Interviewer: The target is a peptidase C51 domain-containing protein from Chromatiaceae, possibly just one domain of it: MGLKWQCVEFARRWLVERRGLDFASVATAADIWDEVQVYRDLEDGREWLVTSHPNGSPLPPKPGDLFVYGRGYRGTGHVAVVVEVAKDRGWLAIAEQNFDNRPWPGTYARRLPLVRHTGVSGVGWWVLDAYLIGWKRAVDPGLAE

The starting design is this minibinder: QEEEEFIFEFDEEKVEKLIRLLEKVARREQSHGSSKSGPFSDEYVDRLHEIQKEIEEYFEKYYDNGDDGDEIQEELEELIDEYIDFMEKVLQ

Predicted starting complex, target first:
């Protein structure tokens, strides 16, 4: 897909190939935040609840989460996949497709500072990336007991 | 005690300022009907990518290449200051 929504198709492919999960079409990447409430398991058709965790959440990012960026980013937002989290070293890595049609062969990851901070509301995890709304996480229906 | 992994402990005042800015940006990015006059220009995105490149060079230097100079903390704080300045411009 060579469209301006290449980041959404990269995230979808990652979820399909690595987790067997898919999500419904969205008009823009930013719309994932409010509109993607479930993933569909491609093997058995079950729906996995998708929870939203704003930046600063008491639950840190985990591999497989989707980072969703708001419309301040090029009017459409952006989405990336968390692929590694180094909480004790203060960073995490995301994989994404380059905007503006640059080929990005293979797996590219960039690292973002990840800060744990204890404030008045308790512990929060902050990712230093502008326009980031937060992260979306699938909950395995077998573990949602 | 030998610390083979870094846990960043920033100046508390700077961390709180960074967090307030991140919170404001996140709220603005979530808000319904966010301004059409928001900073959608390629110039802001290009500046963000420049800062992100500097952050990756920092990680490469101090984590991948094993540099352990006395400037580790100073360089990170300078990058954080640049990012704060950028976010303040975004929020204008």
């Amino acid at each position: 897909m060579g469209l301006k929504w290449q980041c959404v198709e990269f995230a979808r492919r990652w979820l399909v190939e690595r987790r067997g999960l898919d999500f419904a079409s969205v008009a823009t990447a930013a719309d994932i935040w409010d509109e993607v409430q479930v993933y569909r398991d491609l093997e058995d058709g079950r729906e996995w609840l998708v929870t939203s965790h704003p930046n600063g959440s008491p639950l840190p990012p985990k591999p497989g989460d989707l980072f969703v960026y708001g419309r301040g980013y090029r009017g459409t937002g952006h989405v990336a996949v968390v692929v590694e989290v180094a909480k004790d070293r203060g960073w995490l890595a995301i994989a994404e497709q380059n905007f503006d049609n640059r080929p990005w062969p293979g797996t590219y990851a960039r690292r973002l500072p990840l800060v744990r901070h204890t404030g008045v509301s308790g512990v929060g995890w902050w990712v230093l990336d502008a326009y980031l709304i937060g992260w979306k996480r699938a909950v395995d229906p077998g573990l949602a007991e | 005690q030998e610390e083979e992994e870094f846990i960043f402990e920033f100046d508390e005042e700077k961390v709180e300022k960074l967090i307030r800015l991140l919170e404001k940006v996140a709220r603005r990015e979530q808000s319904h009907g966010s301004s059409k006059s928001g900073p959608f220009s390629d110039e802001y995105v290009d500046r963000l990518h420049e800062i992100q490149k500097e952050i990756e060079e920092y990680f490469e230097k101090y984590y991948d290449n094993g540099d352990d100079g006395d400037e580790i903390q100073e360089e990170l704080e300078e990058l954080i200051d640049e990012y704060i300045d950028f976010m303040e411009k975004v929020l204008q």

How does it sit?

Designer: Its first helix lies against target His117, Trp126 and Leu128, reaching to Tyr131 and Ile133. The second runs past target Arg74, Arg111, Pro113 and Trp91, and the third meets the target loop from Leu128 to Tyr131. All structures and binding effects here come from modeling and have not been tested experimentally.

Interviewer: What happens with alanine in place of the binder's Leu22?

Designer: The predicted effect is strongly negative. Leu22, in the first helix, rests against target Trp126 and Leu128, and the variant cannot be placed reliably. A methyl group is probably too small to cover that hydrophobic patch.

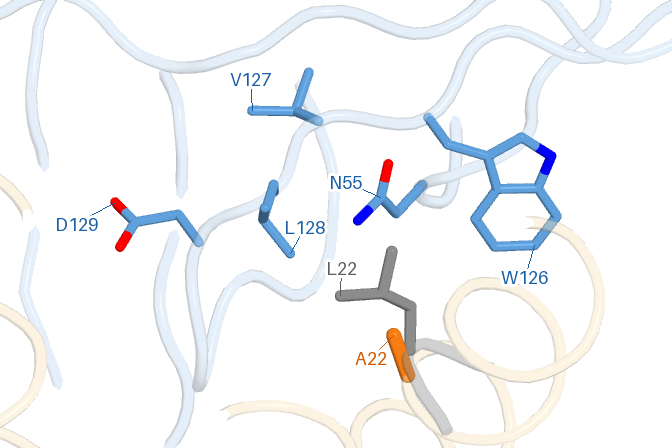
Alanine in place of Leu22, overlaid on the earlier pose near target Trp126 and Leu128, with the old side chain gray, the new one orange and target residues blue. Only one of the repeated predictions is pictured each time, with dashes for its possible hydrogen bonds; the text counts only contacts that most of the models share.

Interviewer: And tyrosine in place of Glu5, with glutamine in place of Glu12?

Designer: Predicted binding is about unchanged. Binder position 5 only grazes target Asp88 either way. Gln12 gives up the hydrogen bond Glu12 makes to target His117, which suggests that bond is dispensable.

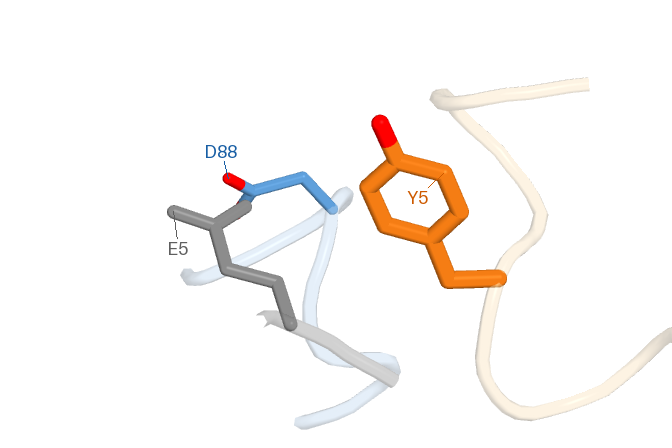
Tyrosine in place of Glu5 beside target Asp88, with the old binder overlaid on the new pose.

Interviewer: What about histidine in place of Glu5 and arginine in place of Tyr83?

Designer: That is a far poorer predicted binder. His5 makes no lasting contact. Tyr83, in the third helix, packs against target Leu128, Asp129 and Ala130 and bonds to the backbone there, whereas arginine keeps only a backbone bond to Leu128. Lost packing may matter, but the substitutions are not separated.

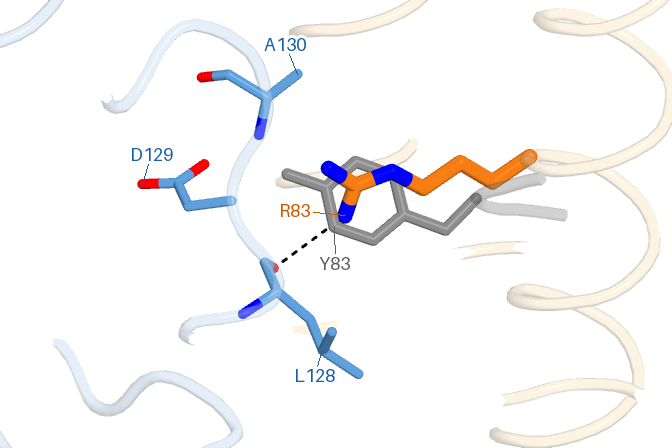
Arginine in place of Tyr83, with target Leu128, Asp129 and Ala130.

Interviewer: Suppose we have tryptophan in place of both Glu29 and Glu60?

Designer: By the model, it is much less likely to bind, and its position is uncertain. Glu60 only brushes target Arg111, but Glu29 fits against target Gly70, Tyr131 and Ile133 while hydrogen-bonding to the backbone of Arg71 and Gly72. A bulky indole may not fit there, though either substitution could be responsible.

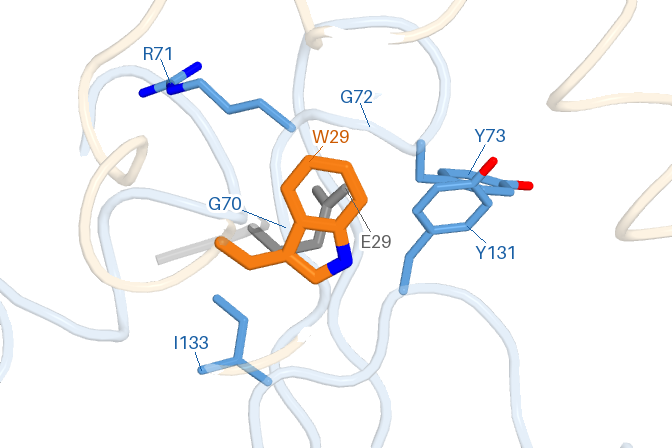
Tryptophan in place of Glu29, near target Gly70, Arg71, Gly72, Tyr131 and Ile133.

Interviewer: How about tryptophan in place of Phe59, together with arginine in place of Tyr83?

Designer: The predicted effect is sharply negative, with no dependable pose. Phe59, in the second helix, sits against target Trp91, Arg111, Leu112 and Pro113, where a larger ring might crowd. Arg83 appears in both this and an earlier poor variant, making it a suspect too.

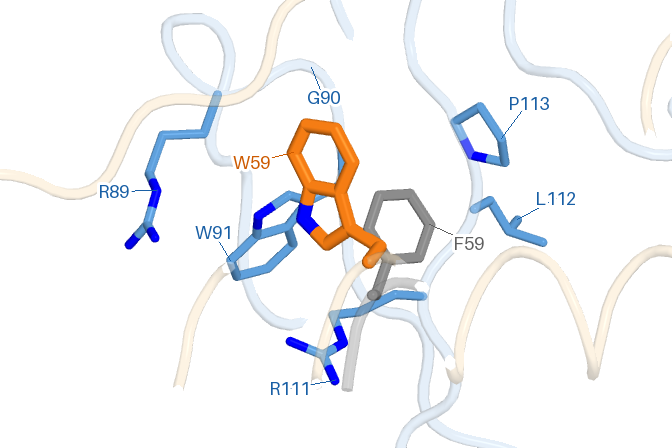
Tryptophan in place of Phe59, overlaid on the earlier pose near target Trp91, Arg111, Leu112 and Pro113.

Interviewer: What comes of aspartate in place of Glu16 and alanine in place of Glu56?

Designer: This is a better predicted binder and becomes the reference, with both substitutions. Position 16 skims target His117 either way. Glu56's salt bridge and backbone bond with target Arg111 give way to alanine packing against target Pro113. Binder Ser37, Gly38 and His49 gain hydrogen bonds to target Gly75, Gly72 and Arg110, respectively, while binder Val45 and Leu48 lose some packing. The smaller side chain may let the helix settle differently, but neither substitution can be credited alone.

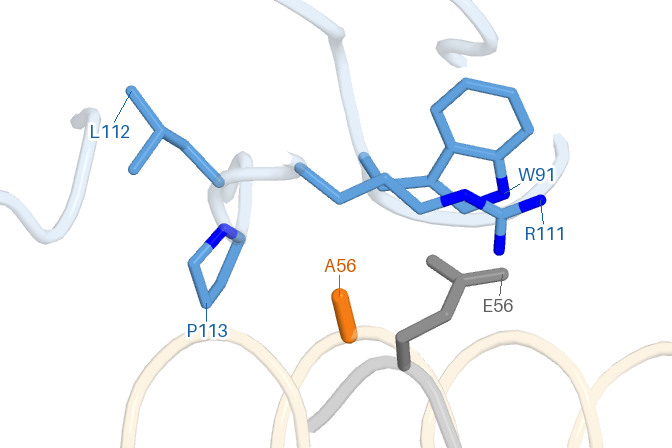
Alanine in place of Glu56 near target Arg111 and Pro113, with the old binder overlaid on the new pose.

Interviewer: From there, glutamine in place of Phe59?

Designer: The predicted effect is neutral, so the reference stays. Phe59 now lies against target Gly90, Pro113 and Val115, and glutamine trades that packing for a hydrogen bond to the Gly90 backbone. The site apparently accepts either.

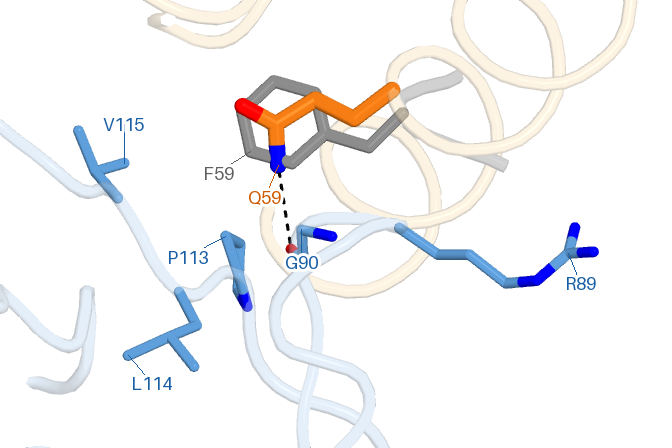
Glutamine in place of Phe59, with target Gly90, Pro113 and Val115.

Interviewer: And valine in place of Ile19?

Designer: It is about as likely to bind, by the model. Valine is shorter but still branched and hydrophobic, and keeps the first helix in contact with target His117 and Trp126.

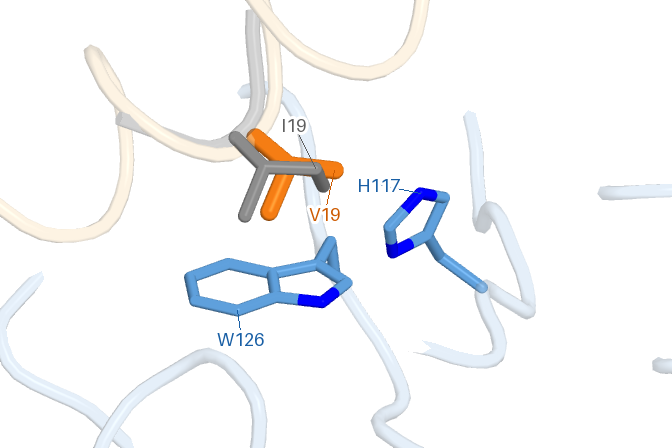
Valine in place of Ile19, beside target His117 and Trp126.

Interviewer: What about glutamine in place of Phe6 and threonine in place of Asp16?

Designer: Predicted binding hardly moves. Gln6 loses the ring's packing against target Asp88, Arg89 and Gly90, while Thr16 gains a hydrogen bond to target His117. The changes could cancel, or both could be minor.

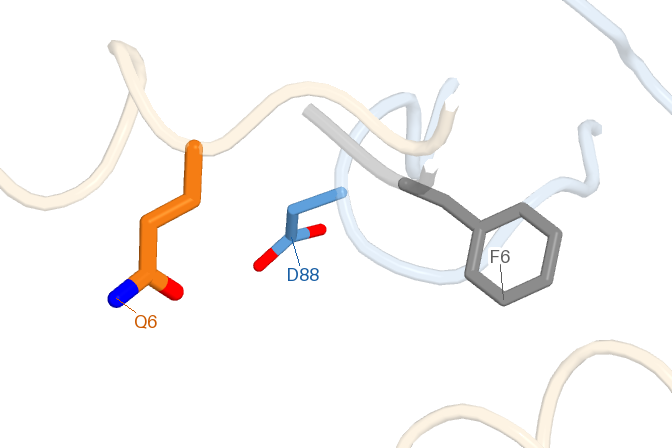
Glutamine in place of Phe6 near target Asp88, with the old binder overlaid on the new pose.

Interviewer: Glutamate in place of Phe40?

Designer: There is no real predicted change. Phe40, in a binder loop, leans on target Tyr73 and Tyr131, whereas glutamate finds no stable partner. The hydrogen bonds from binder Ser37 and His49 also go, so the contacts do not explain this tolerance.

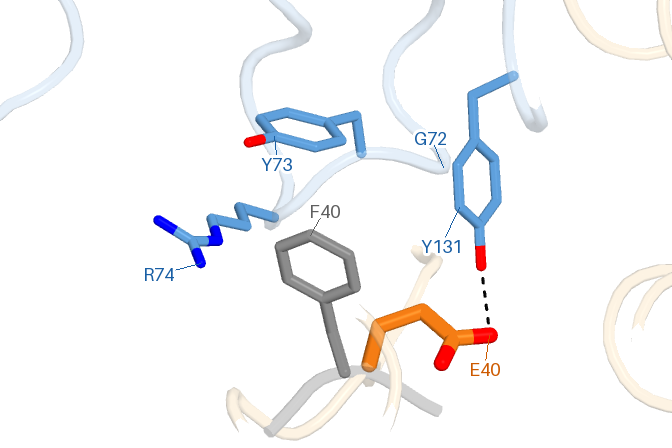
Glutamate in place of Phe40, near target Tyr73 and Tyr131.

Interviewer: How does it fare with glutamine in place of Ile19 and threonine in place of Ser37?

Designer: It is a much poorer predicted binder. Gln19 keeps contact with target Trp126 but not His117, and binder Leu22 loses target Leu128. Thr37 drops serine's bond to the target Gly75 backbone. That bond also vanishes at little cost in the Glu40 variant, so I suspect the polar Gln19, though it is not isolated.

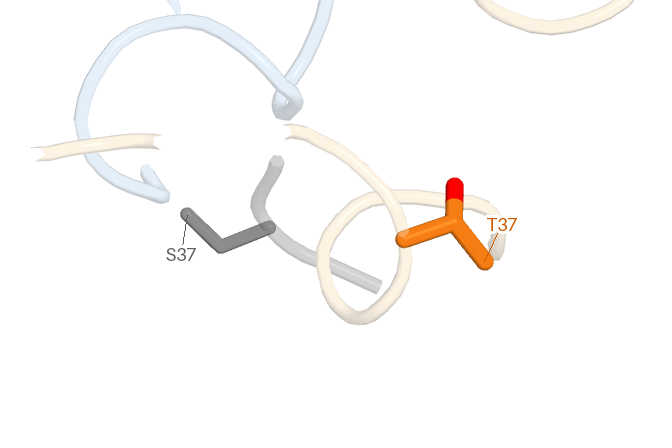
Threonine in place of Ser37, with the old binder overlaid on the new pose and no target residue close enough to draw.

Interviewer: And methionine in place of Glu60?

Designer: The predicted effect is negative. In the reference, Glu60 forms a salt bridge with target Arg89 and a hydrogen bond with target Trp91. Methionine packs against target Trp91 and Arg111 instead, which seems not to repay the lost polar pairing.

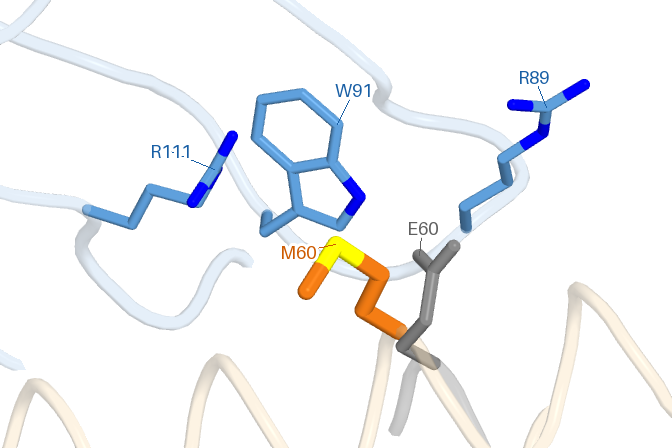
Methionine in place of Glu60, with target Arg89, Trp91 and Arg111.

Interviewer: What about leucine in place of Tyr83?

Designer: The predicted effect is positive, and this variant becomes the reference. Leucine keeps the packing against target Leu128 and gives up tyrosine's bond to the target Asp129 backbone. A compact hydrophobic side chain may simply fit better, although no new contact accounts for the gain.

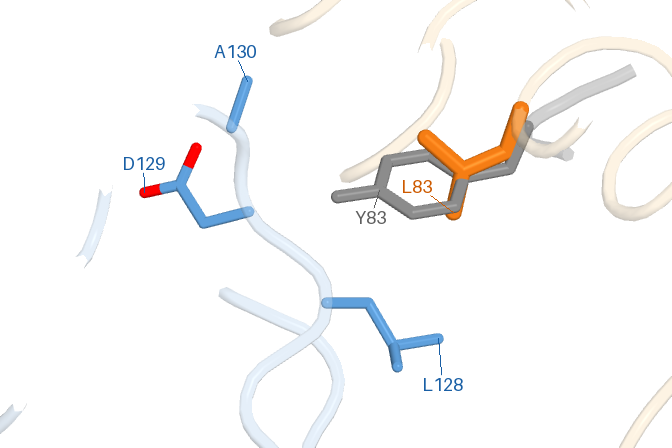
Leucine in place of Tyr83, with target Leu128, Asp129 and Ala130.

Interviewer: Now tyrosine in place of Val15, with tryptophan in place of Glu29?

Designer: The model makes it far less likely to bind and gives no trustworthy placement. Val15 only grazes target His117, while Glu29 still holds the target backbone at Arg71 and Gly72. Both poor variants with Trp29 remove that glutamate, which points to its importance, but each carries another bulky substitution.

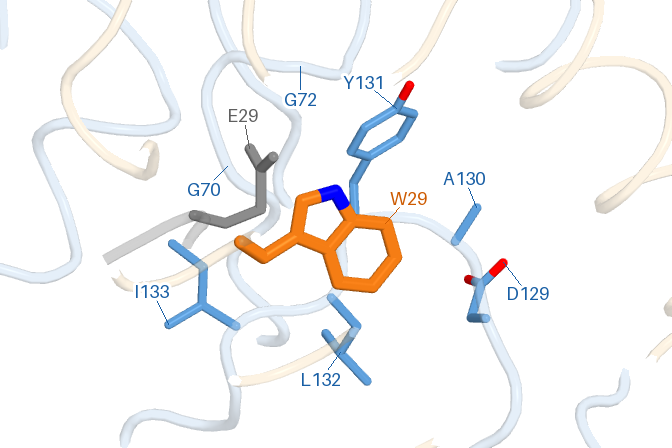
Tryptophan in place of Glu29, near target Gly70, Gly72, Tyr131 and Ile133.

Interviewer: Isoleucine in place of Tyr63?

Designer: The predicted effect is large and negative. Tyr63, late in the second helix, lies against target Asp88 and Arg89. Isoleucine meets target Trp91 and Arg111 instead, the pose shifts, and binder Ala26 and Glu29 lose target Ile133. The tyrosine may help hold the whole binder in register.

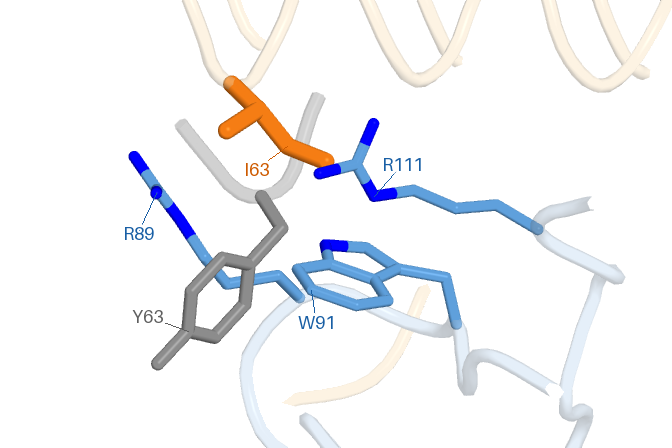
Isoleucine in place of Tyr63 near target Arg89, Trp91 and Arg111, with the old binder overlaid on the new pose.

Interviewer: What happens with arginine in place of Leu22 and glutamine in place of Phe40?

Designer: It is a far poorer predicted binder, without a credible pose. Phe40 touches target Tyr131, but that position tolerates glutamate in an earlier variant. The likelier cause is putting a charge where Leu22 meets target Trp126 and Leu128.

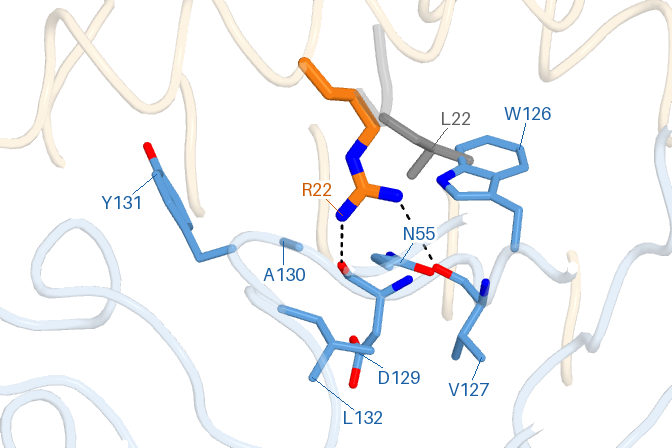
Arginine in place of Leu22, near target Trp126 and Val127.

Interviewer: And glutamate in place of His49?

Designer: It is much less likely to bind, by the model. His49, in the second helix, packs against and hydrogen-bonds to target Arg110. Glutamate instead bonds to target Tyr73 and forms a salt bridge with target Arg74. The pose moves, and binder Gln52 also loses Arg110, so the new charge pair may draw the helix away from a better fit.

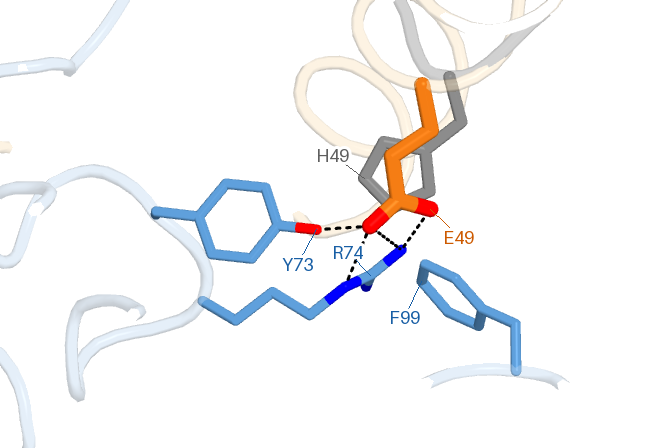
Glutamate in place of His49 near target Tyr73 and Arg74, with the old binder overlaid on the new pose.

Interviewer: Which design is best overall?

Designer: The one carrying Asp16, Ala56 and Leu83. It is a far better predicted binder than the start, with a confidently modeled interface: QEEEEFIFEFDEEKVDKLIRLLEKVARREQSHGSSKSGPFSDEYVDRLHEIQKEIAEYFEKYYDNGDDGDEIQEELEELIDELIDFMEKVLQ

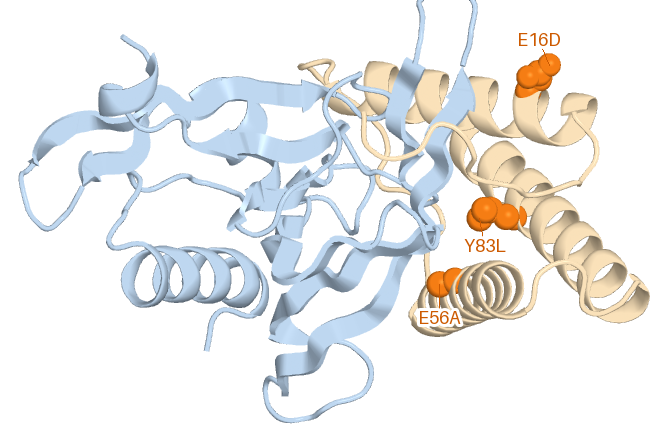
The final complex, with the target pale blue, the binder pale orange and side chains that differ from the start as orange spheres.

Interviewer: So what does this target want from a binder?

Designer: The predictions favor aliphatic side chains against its Trp126 and Leu128 patch: leucine at binder positions 22 and 83, and isoleucine or valine at 19. Around that, they favor binder Glu29 against the target backbone at Arg71 and Gly72, His49 beside target Arg110, and Glu60 and Tyr63 at target Arg89. Binder Ala56 is favored in combination with Asp16, while positions 40 and 59 accept some polar replacements.

They disfavor alanine at binder position 22, glutamate at 49, methionine at 60 and isoleucine at 63. On the weaker evidence of paired substitutions, they also argue against arginine at 22 or 83, glutamine at 19 and tryptophan at 29. A new salt bridge or hydrogen bond does not ensure a predicted gain, and preserving the fit of the helices appears to matter more.